# Nanobody design against a DUF7660 domain

A helical tyrosine, flanked by an acidic patch and neighboring asparagines, marks this site on a DUF7660 domain-containing protein from Bacteroidota. The binder is a 117-residue nanobody. All structures and outcomes here are computed, so statements about binding are predictions, not measurements.

Target sequence: MGNNTLPEEVTDRKSFVEFCNSLRTEFNADNDSWKNNTLSTFLEALESYANDIQGYYNNNHLGINADIPTWRTFAAILRGASIYE

Starting nanobody: QVQLVESGGGLVQPGGSLRLSCAASRSISGIFSVGWYRQAPGKERESVASHVPFLRPIYADSVKGRFTISRDNAKNTVYLQMNSLKPEDTAVYYCTTQRIRDGVRSWGQGTQVTVSS

Numbering is sequential along each chain, not an antibody scheme. Initially, binder V52, L55 and I100 pack against that tyrosine, target Y56, while binder R56 and R101 pair with target carboxylates. Each mutant is built on, and compared with, the working design, meaning the best so far.

## 1. V52T and R101K

In CDR2, V52 rests on target Y56; in CDR3, R101 forms a salt bridge with target D52. With threonine and lysine in their places, the modelled interface improves, and both substitutions carry forward.

T52 keeps the packing and hydrogen-bonds to target N60, whereas K101 only grazes target D52 and Y84. Adding a hydroxyl without changing size may outweigh the lost salt bridge, though neither substitution is tested alone.

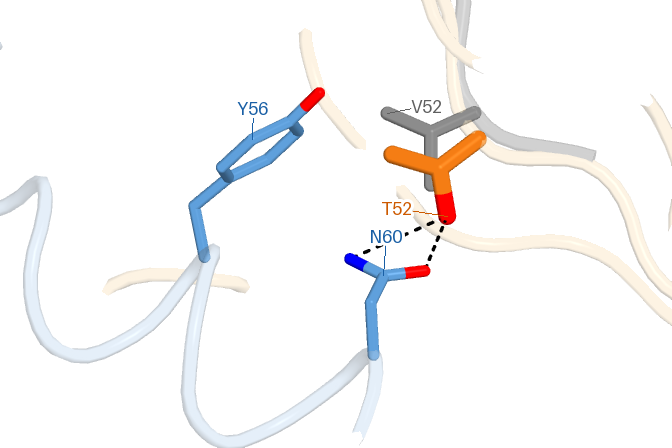
V52T beside target Y56 and N60, with the old side chain gray, the new one orange and target residues blue. Throughout, dashed lines are the polar contacts of just the one model drawn; the text goes by what most predictions agree on, which may be fewer bonds.

## 2. S29D, T52G and R56K

S29 in CDR1 hydrogen-bonds to target K35, T52 engages target Y56 and N60, and R56 in CDR2 pairs with target E8 and E9. The mutant ranks worse and is dropped.

It has no reliable pose. Glycine removes the packing surface and hydroxyl of T52, a plausible cost, but the other substitutions could contribute.

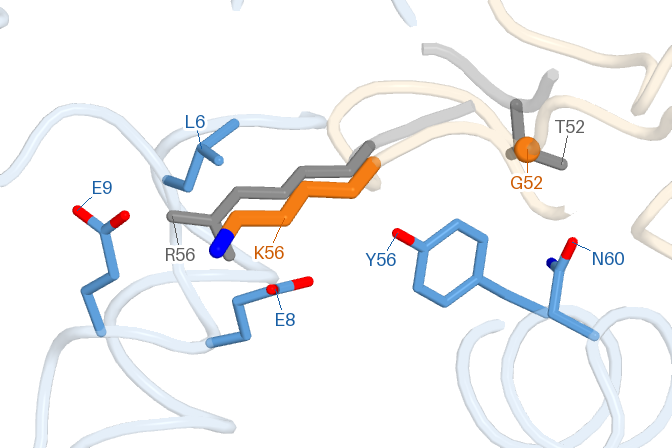
R56K and T52G with target E8, E9, Y56 and N60.

## 3. R99H

R99 in CDR3 makes a backbone hydrogen bond to target N59. Histidine here is predicted to be severely damaging, so arginine stays.

The model cannot place this mutant confidently. A backbone bond should survive a side-chain swap, so that contact does not explain the result; arginine may support the loop's shape.

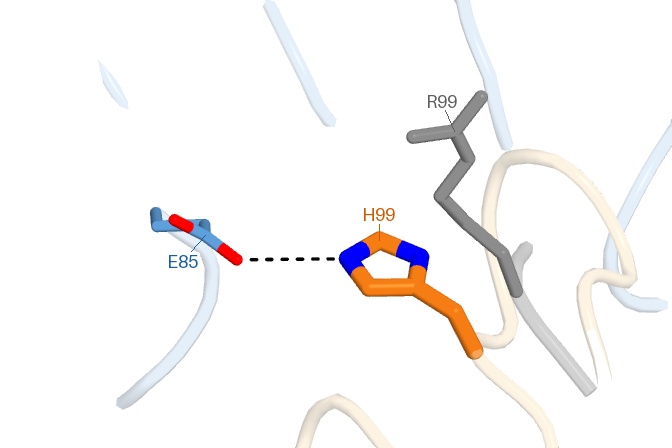
R99H near target E85.

## 4. Q98F, I100A and K101R

Along CDR3, Q98 packs on target N59, I100 covers target G55, Y56 and Y84, and K101 brushes target D52 and Y84. The combination is computed to be favorable and becomes the working design.

The pose shifts. F98 reaches target Y56 as well as N59, and R101 regains its salt bridge to target D52. A100 lies against target D52, G55 and Y56, with a backbone hydrogen bond to Y56. The smaller alanine may let the loop settle closer to the helix, though credit belongs to the set.

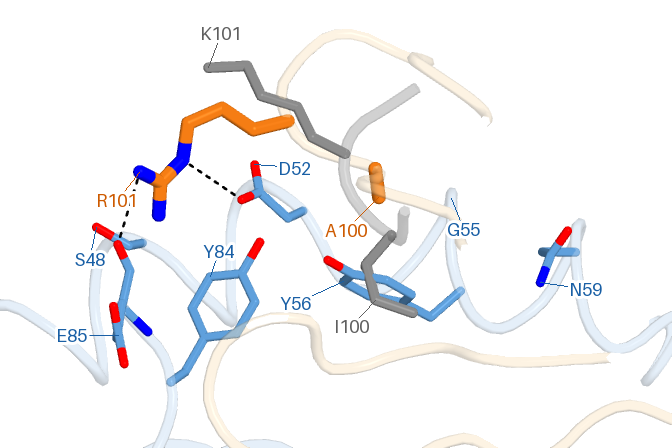
I100A and K101R among target D52, G55, Y56 and Y84.

## 5. R56K and I58F

These substitutions lie in CDR2, where R56 forms salt bridges with target E8 and E9, and I58 touches target N60. The modelled interface improves greatly, and both are kept.

K56 gives up the salt bridges and makes a backbone hydrogen bond to target N60. F58 spreads across target N60 and H61, while binder L55 gains packing on target Y56 and L62. A closer fit to this stretch seems worth more than the exposed charge pairs.

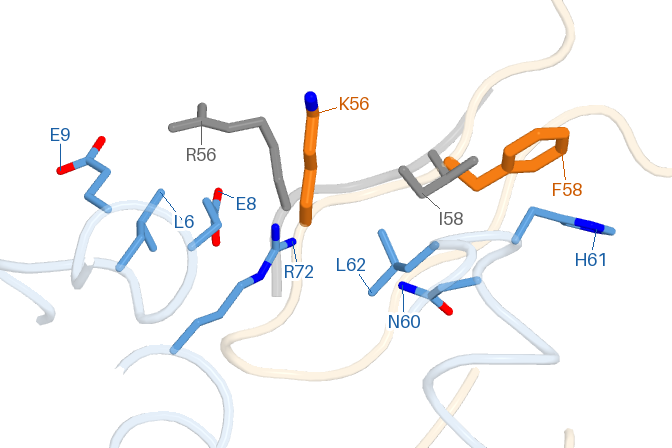
R56K and I58F with target E8, E9, N60, H61 and L62.

## 6. S50Y, L55I and K56N

In CDR2, S50 contacts target N59 and N60, L55 nestles against target Y56, Y57 and L62, and the K56 backbone binds target N60. This mutant ranks far worse and is discarded.

No dependable pose emerges. Tyrosine may be too large for the serine's space, and isoleucine's earlier branch may spoil the leucine's fit.

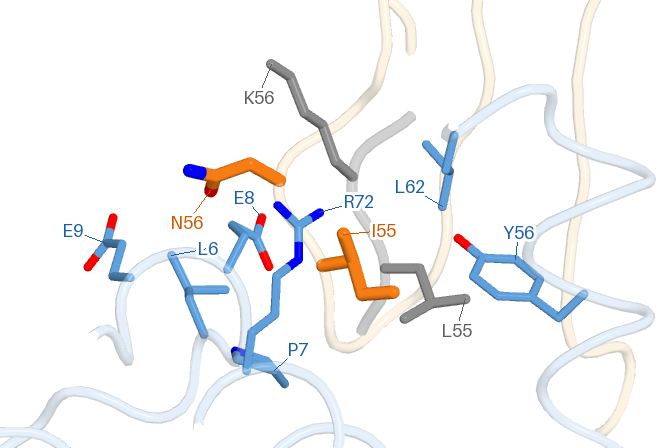
L55I and K56N near target E8, Y56 and L62.

## 7. T52H and K56Y

T52 packs on target Y56, and both it and the K56 backbone hydrogen-bond to target N60. Rings at these positions are computed to be strongly unfavorable, leaving the working design unchanged.

The binder's placement becomes uncertain. Histidine may crowd a spot that accommodates threonine, although tyrosine's share is unknown.

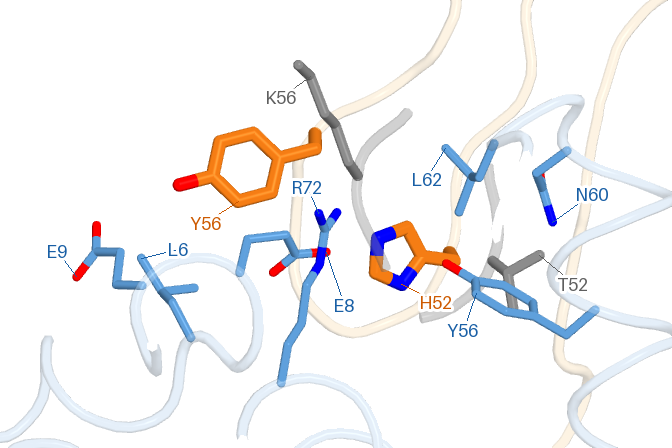
K56Y and T52H around target Y56, N60 and L62.

## 8. F54L and K56R

F54 in CDR2 covers target P7, R79, G80 and I83, while K56 meets target N60 through its backbone. The modelled interface deteriorates sharply, and neither substitution is retained.

L54 keeps the helix contacts but loses target P7. R56 preserves the backbone bond and adds a salt bridge to target E8. That charge pair evidently cannot rescue the mutant, perhaps because leucine covers the patch less well than a flat ring.

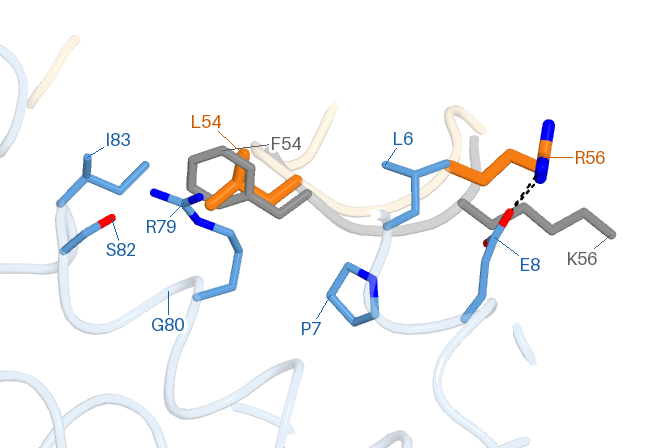
F54L and K56R with target P7, E8, R79, G80 and I83.

## 9. F58K and R101K

F58 lies on target N60 and H61; R101 pairs with target D52 and hydrogen-bonds to the target E85 backbone. Lysine at both is predicted to be highly damaging and is rejected.

The complex has no trustworthy pose. K101 appeared in the improved first mutant, so suspicion leans toward losing the F58 ring, although arginine may matter more since the pose shifted.

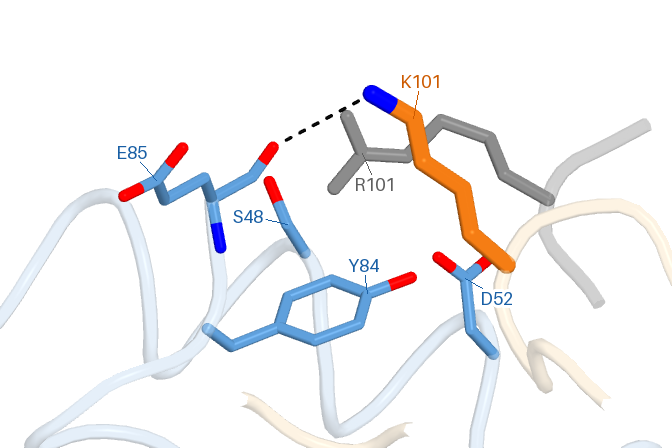
R101K near target D52, Y84 and E85.

## 10. S29N

S29 in CDR1 hydrogen-bonds to target K35, away from the main site. Asparagine is predicted to be advantageous and joins the working design.

N29 has no persistent target contact, so contacts do not explain the gain. An effect on CDR1 conformation is possible.

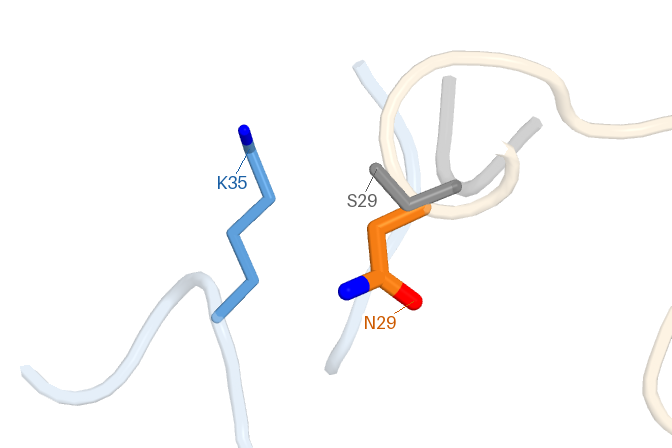
S29N beside target K35.

## 11. F54V and P57L

F54 packs on target R79, G80 and I83, whereas P57, also in CDR2, just skims target N60. The pair ranks much worse and is set aside.

The model finds no convincing pose. Valine has less reach than phenylalanine, and replacing proline may loosen the loop.

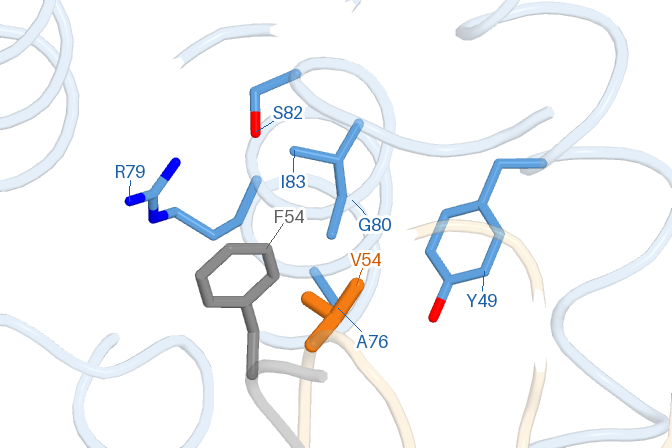
F54V, laid onto the earlier design's pose, with target R79, G80 and I83.

## 12. K56R and A100I

Both positions revert to their starting residues. Beforehand, the K56 backbone binds target N60, and A100 sits against target D52, G55 and Y56. The reversion is computed to be very unfavorable and is not adopted.

The pose moves, and R56 again pairs with target E8 and E9. I100 loses target D52 and the backbone bond to target Y56, while binder F32 leaves target Y49, Y56 and I83. Despite new contacts elsewhere, isoleucine's bulk or arginine's pull may displace the binder from a better fit.

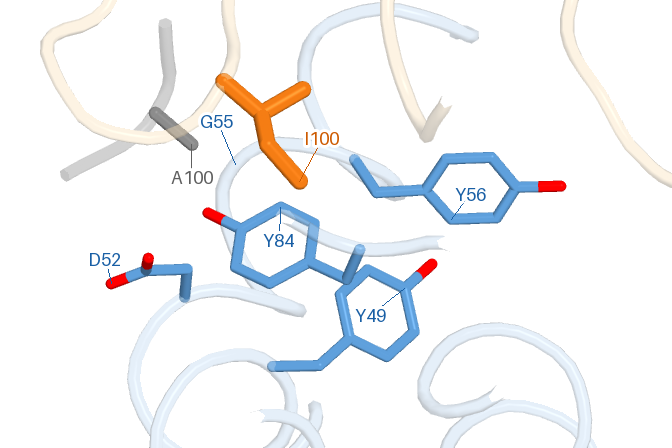
A100I against target D52, G55 and Y56.

## 13. S33A and S50L

S33 in CDR1 packs on target Y56 and hydrogen-bonds to target N59; S50 lightly touches target N59 and N60. With alanine and leucine, the modelled interface deteriorates badly, so the serines remain.

No pose is well supported. Removing hydroxyls and adding nonpolar bulk probably suits these asparagines poorly.

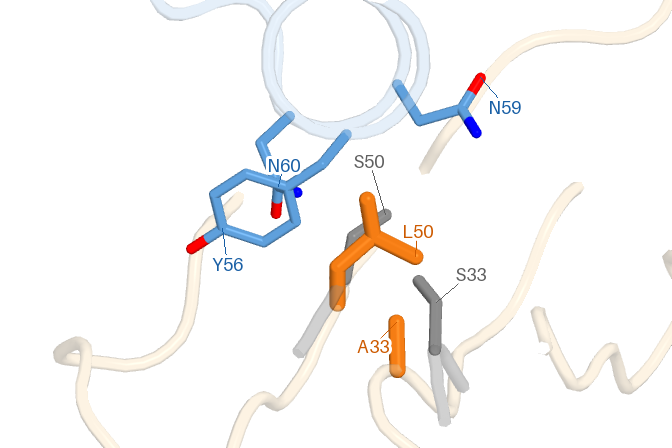
S33A and S50L facing target Y56, N59 and N60.

## 14. T52F and F98L

T52 contacts target Y56 and N60, and F98 lies over target G55, Y56 and N59. This mutant ranks far below the working design and is abandoned.

Its binding mode is unresolved. F52 cannot supply threonine's hydrogen bond and may not fit, while L98 offers the helix no flat face.

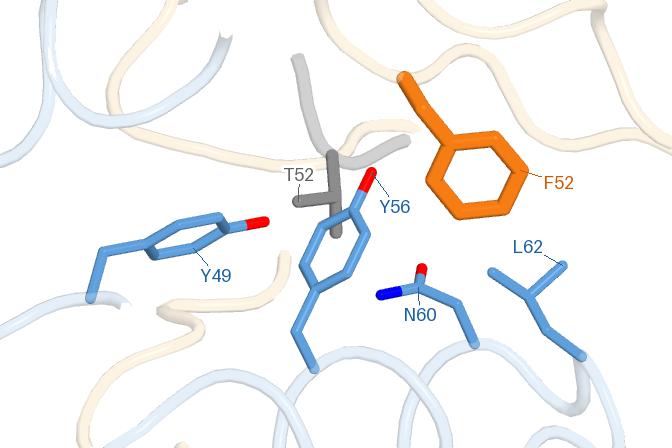
T52F near target Y49, Y56 and N60.

## 15. T52F, F58K and F98Q

T52 and F58 meet at target N60, with T52 also touching target Y56 and F58 target H61. F98 covers target G55, Y56 and N59. Together, the substitutions are predicted to be very damaging, and none is kept.

The pose is unreliable. Glutamine served at position 98 earlier, so lost aromatic packing combined with crowding at 52 is likelier than an intolerance of glutamine.

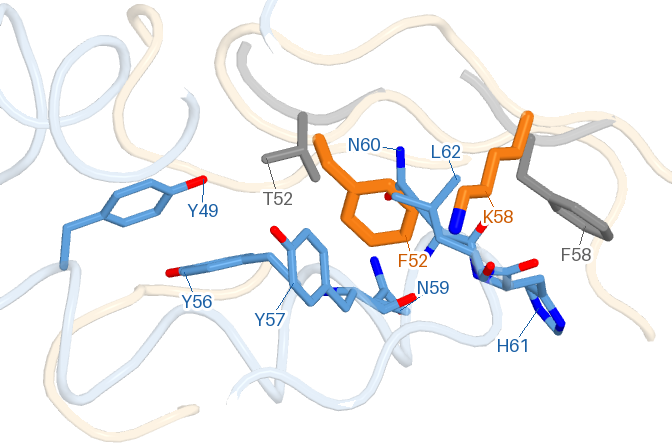
T52F and F58K, laid onto the earlier design's pose, with target Y56, N60 and H61.

## 16. T52V and F98E

T52 hydrogen-bonds to target N60 and, like F98, packs on target Y56. The modelled interface deteriorates steeply, and the working design stands.

The mutant lacks a confident placement. Valine gives up the hydrogen bond but was present at the start, so burying glutamate's charge against the helix may be the larger problem.

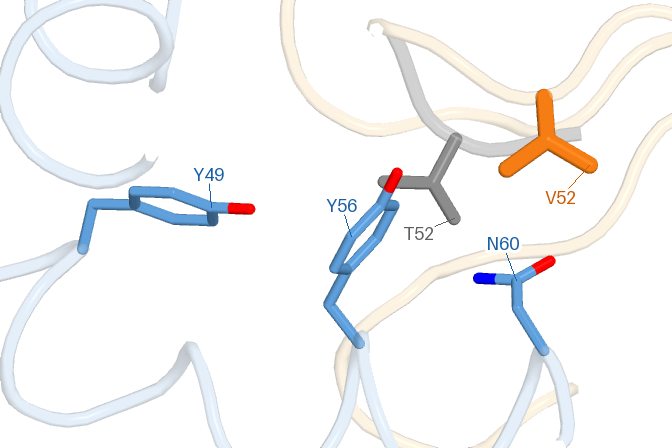
T52V with target Y49, Y56 and N60.

## 17. K56G and F58Y

K56 binds target N60 through its backbone, and F58 rests on target N60 and H61. These substitutions are computed to be markedly unfavorable and go no further.

Y58 keeps the ring contacts, but G56 makes no lasting contact. Binder S50 gains a hydrogen bond to target N60, while F98 loses target G55. Glycine's flexibility may unsettle CDR2, though tyrosine's hydroxyl could also carry a cost.

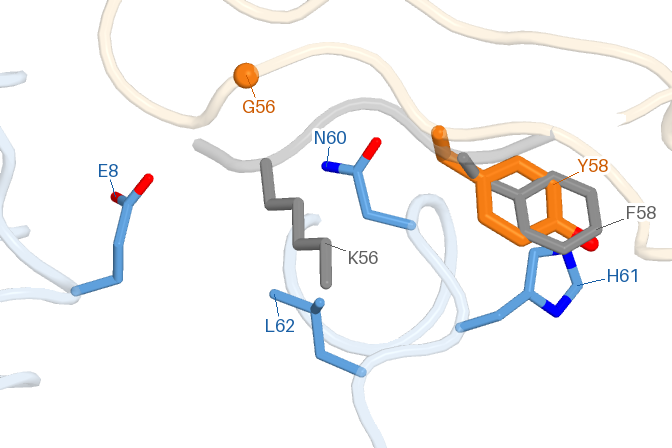
F58Y and K56G with target N60, H61 and L62.

## 18. S33G

S33 touches target Y56 and hydrogen-bonds to target N59. Glycine ranks far worse, so serine is retained.

No credible pose remains. This lone substitution shows that the model depends on S33, probably for its hydroxyl, which the alanine of mutant 13 also lacks.

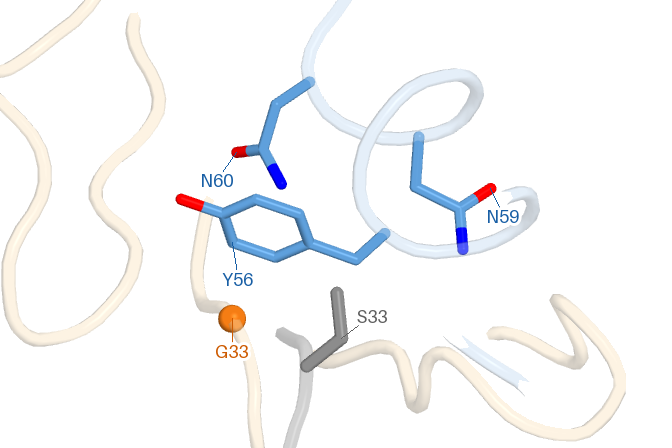
S33G beside target Y56, N59 and N60.

## 19. F58L and R105M

F58 packs on target N60 and H61, and R105 in CDR3 hydrogen-bonds to target N59. The pair is predicted to be severely damaging and is not carried forward.

The model settles on no firm pose. Leucine lacks the ring's broad face and methionine lacks arginine's side-chain donors; either loss could matter.

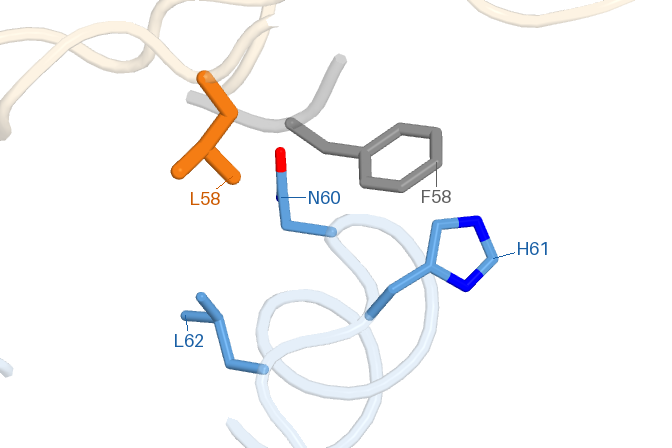
F58L near target N60, H61 and L62.

## What the target wants

The best design is mutant 10, carrying S29N, V52T, R56K, I58F, Q98F and I100A. It ranks far better than the start, with a confidently predicted interface.

Final nanobody: QVQLVESGGGLVQPGGSLRLSCAASRSINGIFSVGWYRQAPGKERESVASHTPFLKPFYADSVKGRFTISRDNAKNTVYLQMNSLKPEDTAVYYCTTFRARDGVRSWGQGTQVTVSS

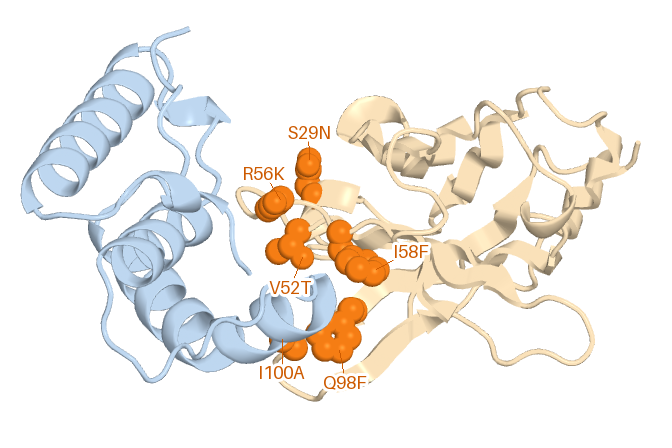
The final complex, target pale blue and binder pale orange, with side chains that differ from the start as orange spheres.

The predictions favor enclosing target Y56 with binder F32, L55 and F98, alongside a small A100 that lets the backbone approach. They favor compact hydroxyl side chains at binder 33 and 52, bonded to target N59 and N60, with R105 also reaching N59. Phenylalanine suits binder 54, over target R79, G80 and I83, and binder 58, over target N60 and H61. Binder R101 pairs with target D52, while K56 uses its backbone at target N60.

The models disfavor bulk at binder 50, 52 and 100, glycine at 33, 52 or 56, and trading away the contacting phenylalanines. Restoring salt bridges to target E8 and E9 brings no predicted gain in the combinations tried. Most of these preferences rest on grouped substitutions; the firmest, from single changes, are to keep binder S33 and R99 and to prefer asparagine over serine at 29.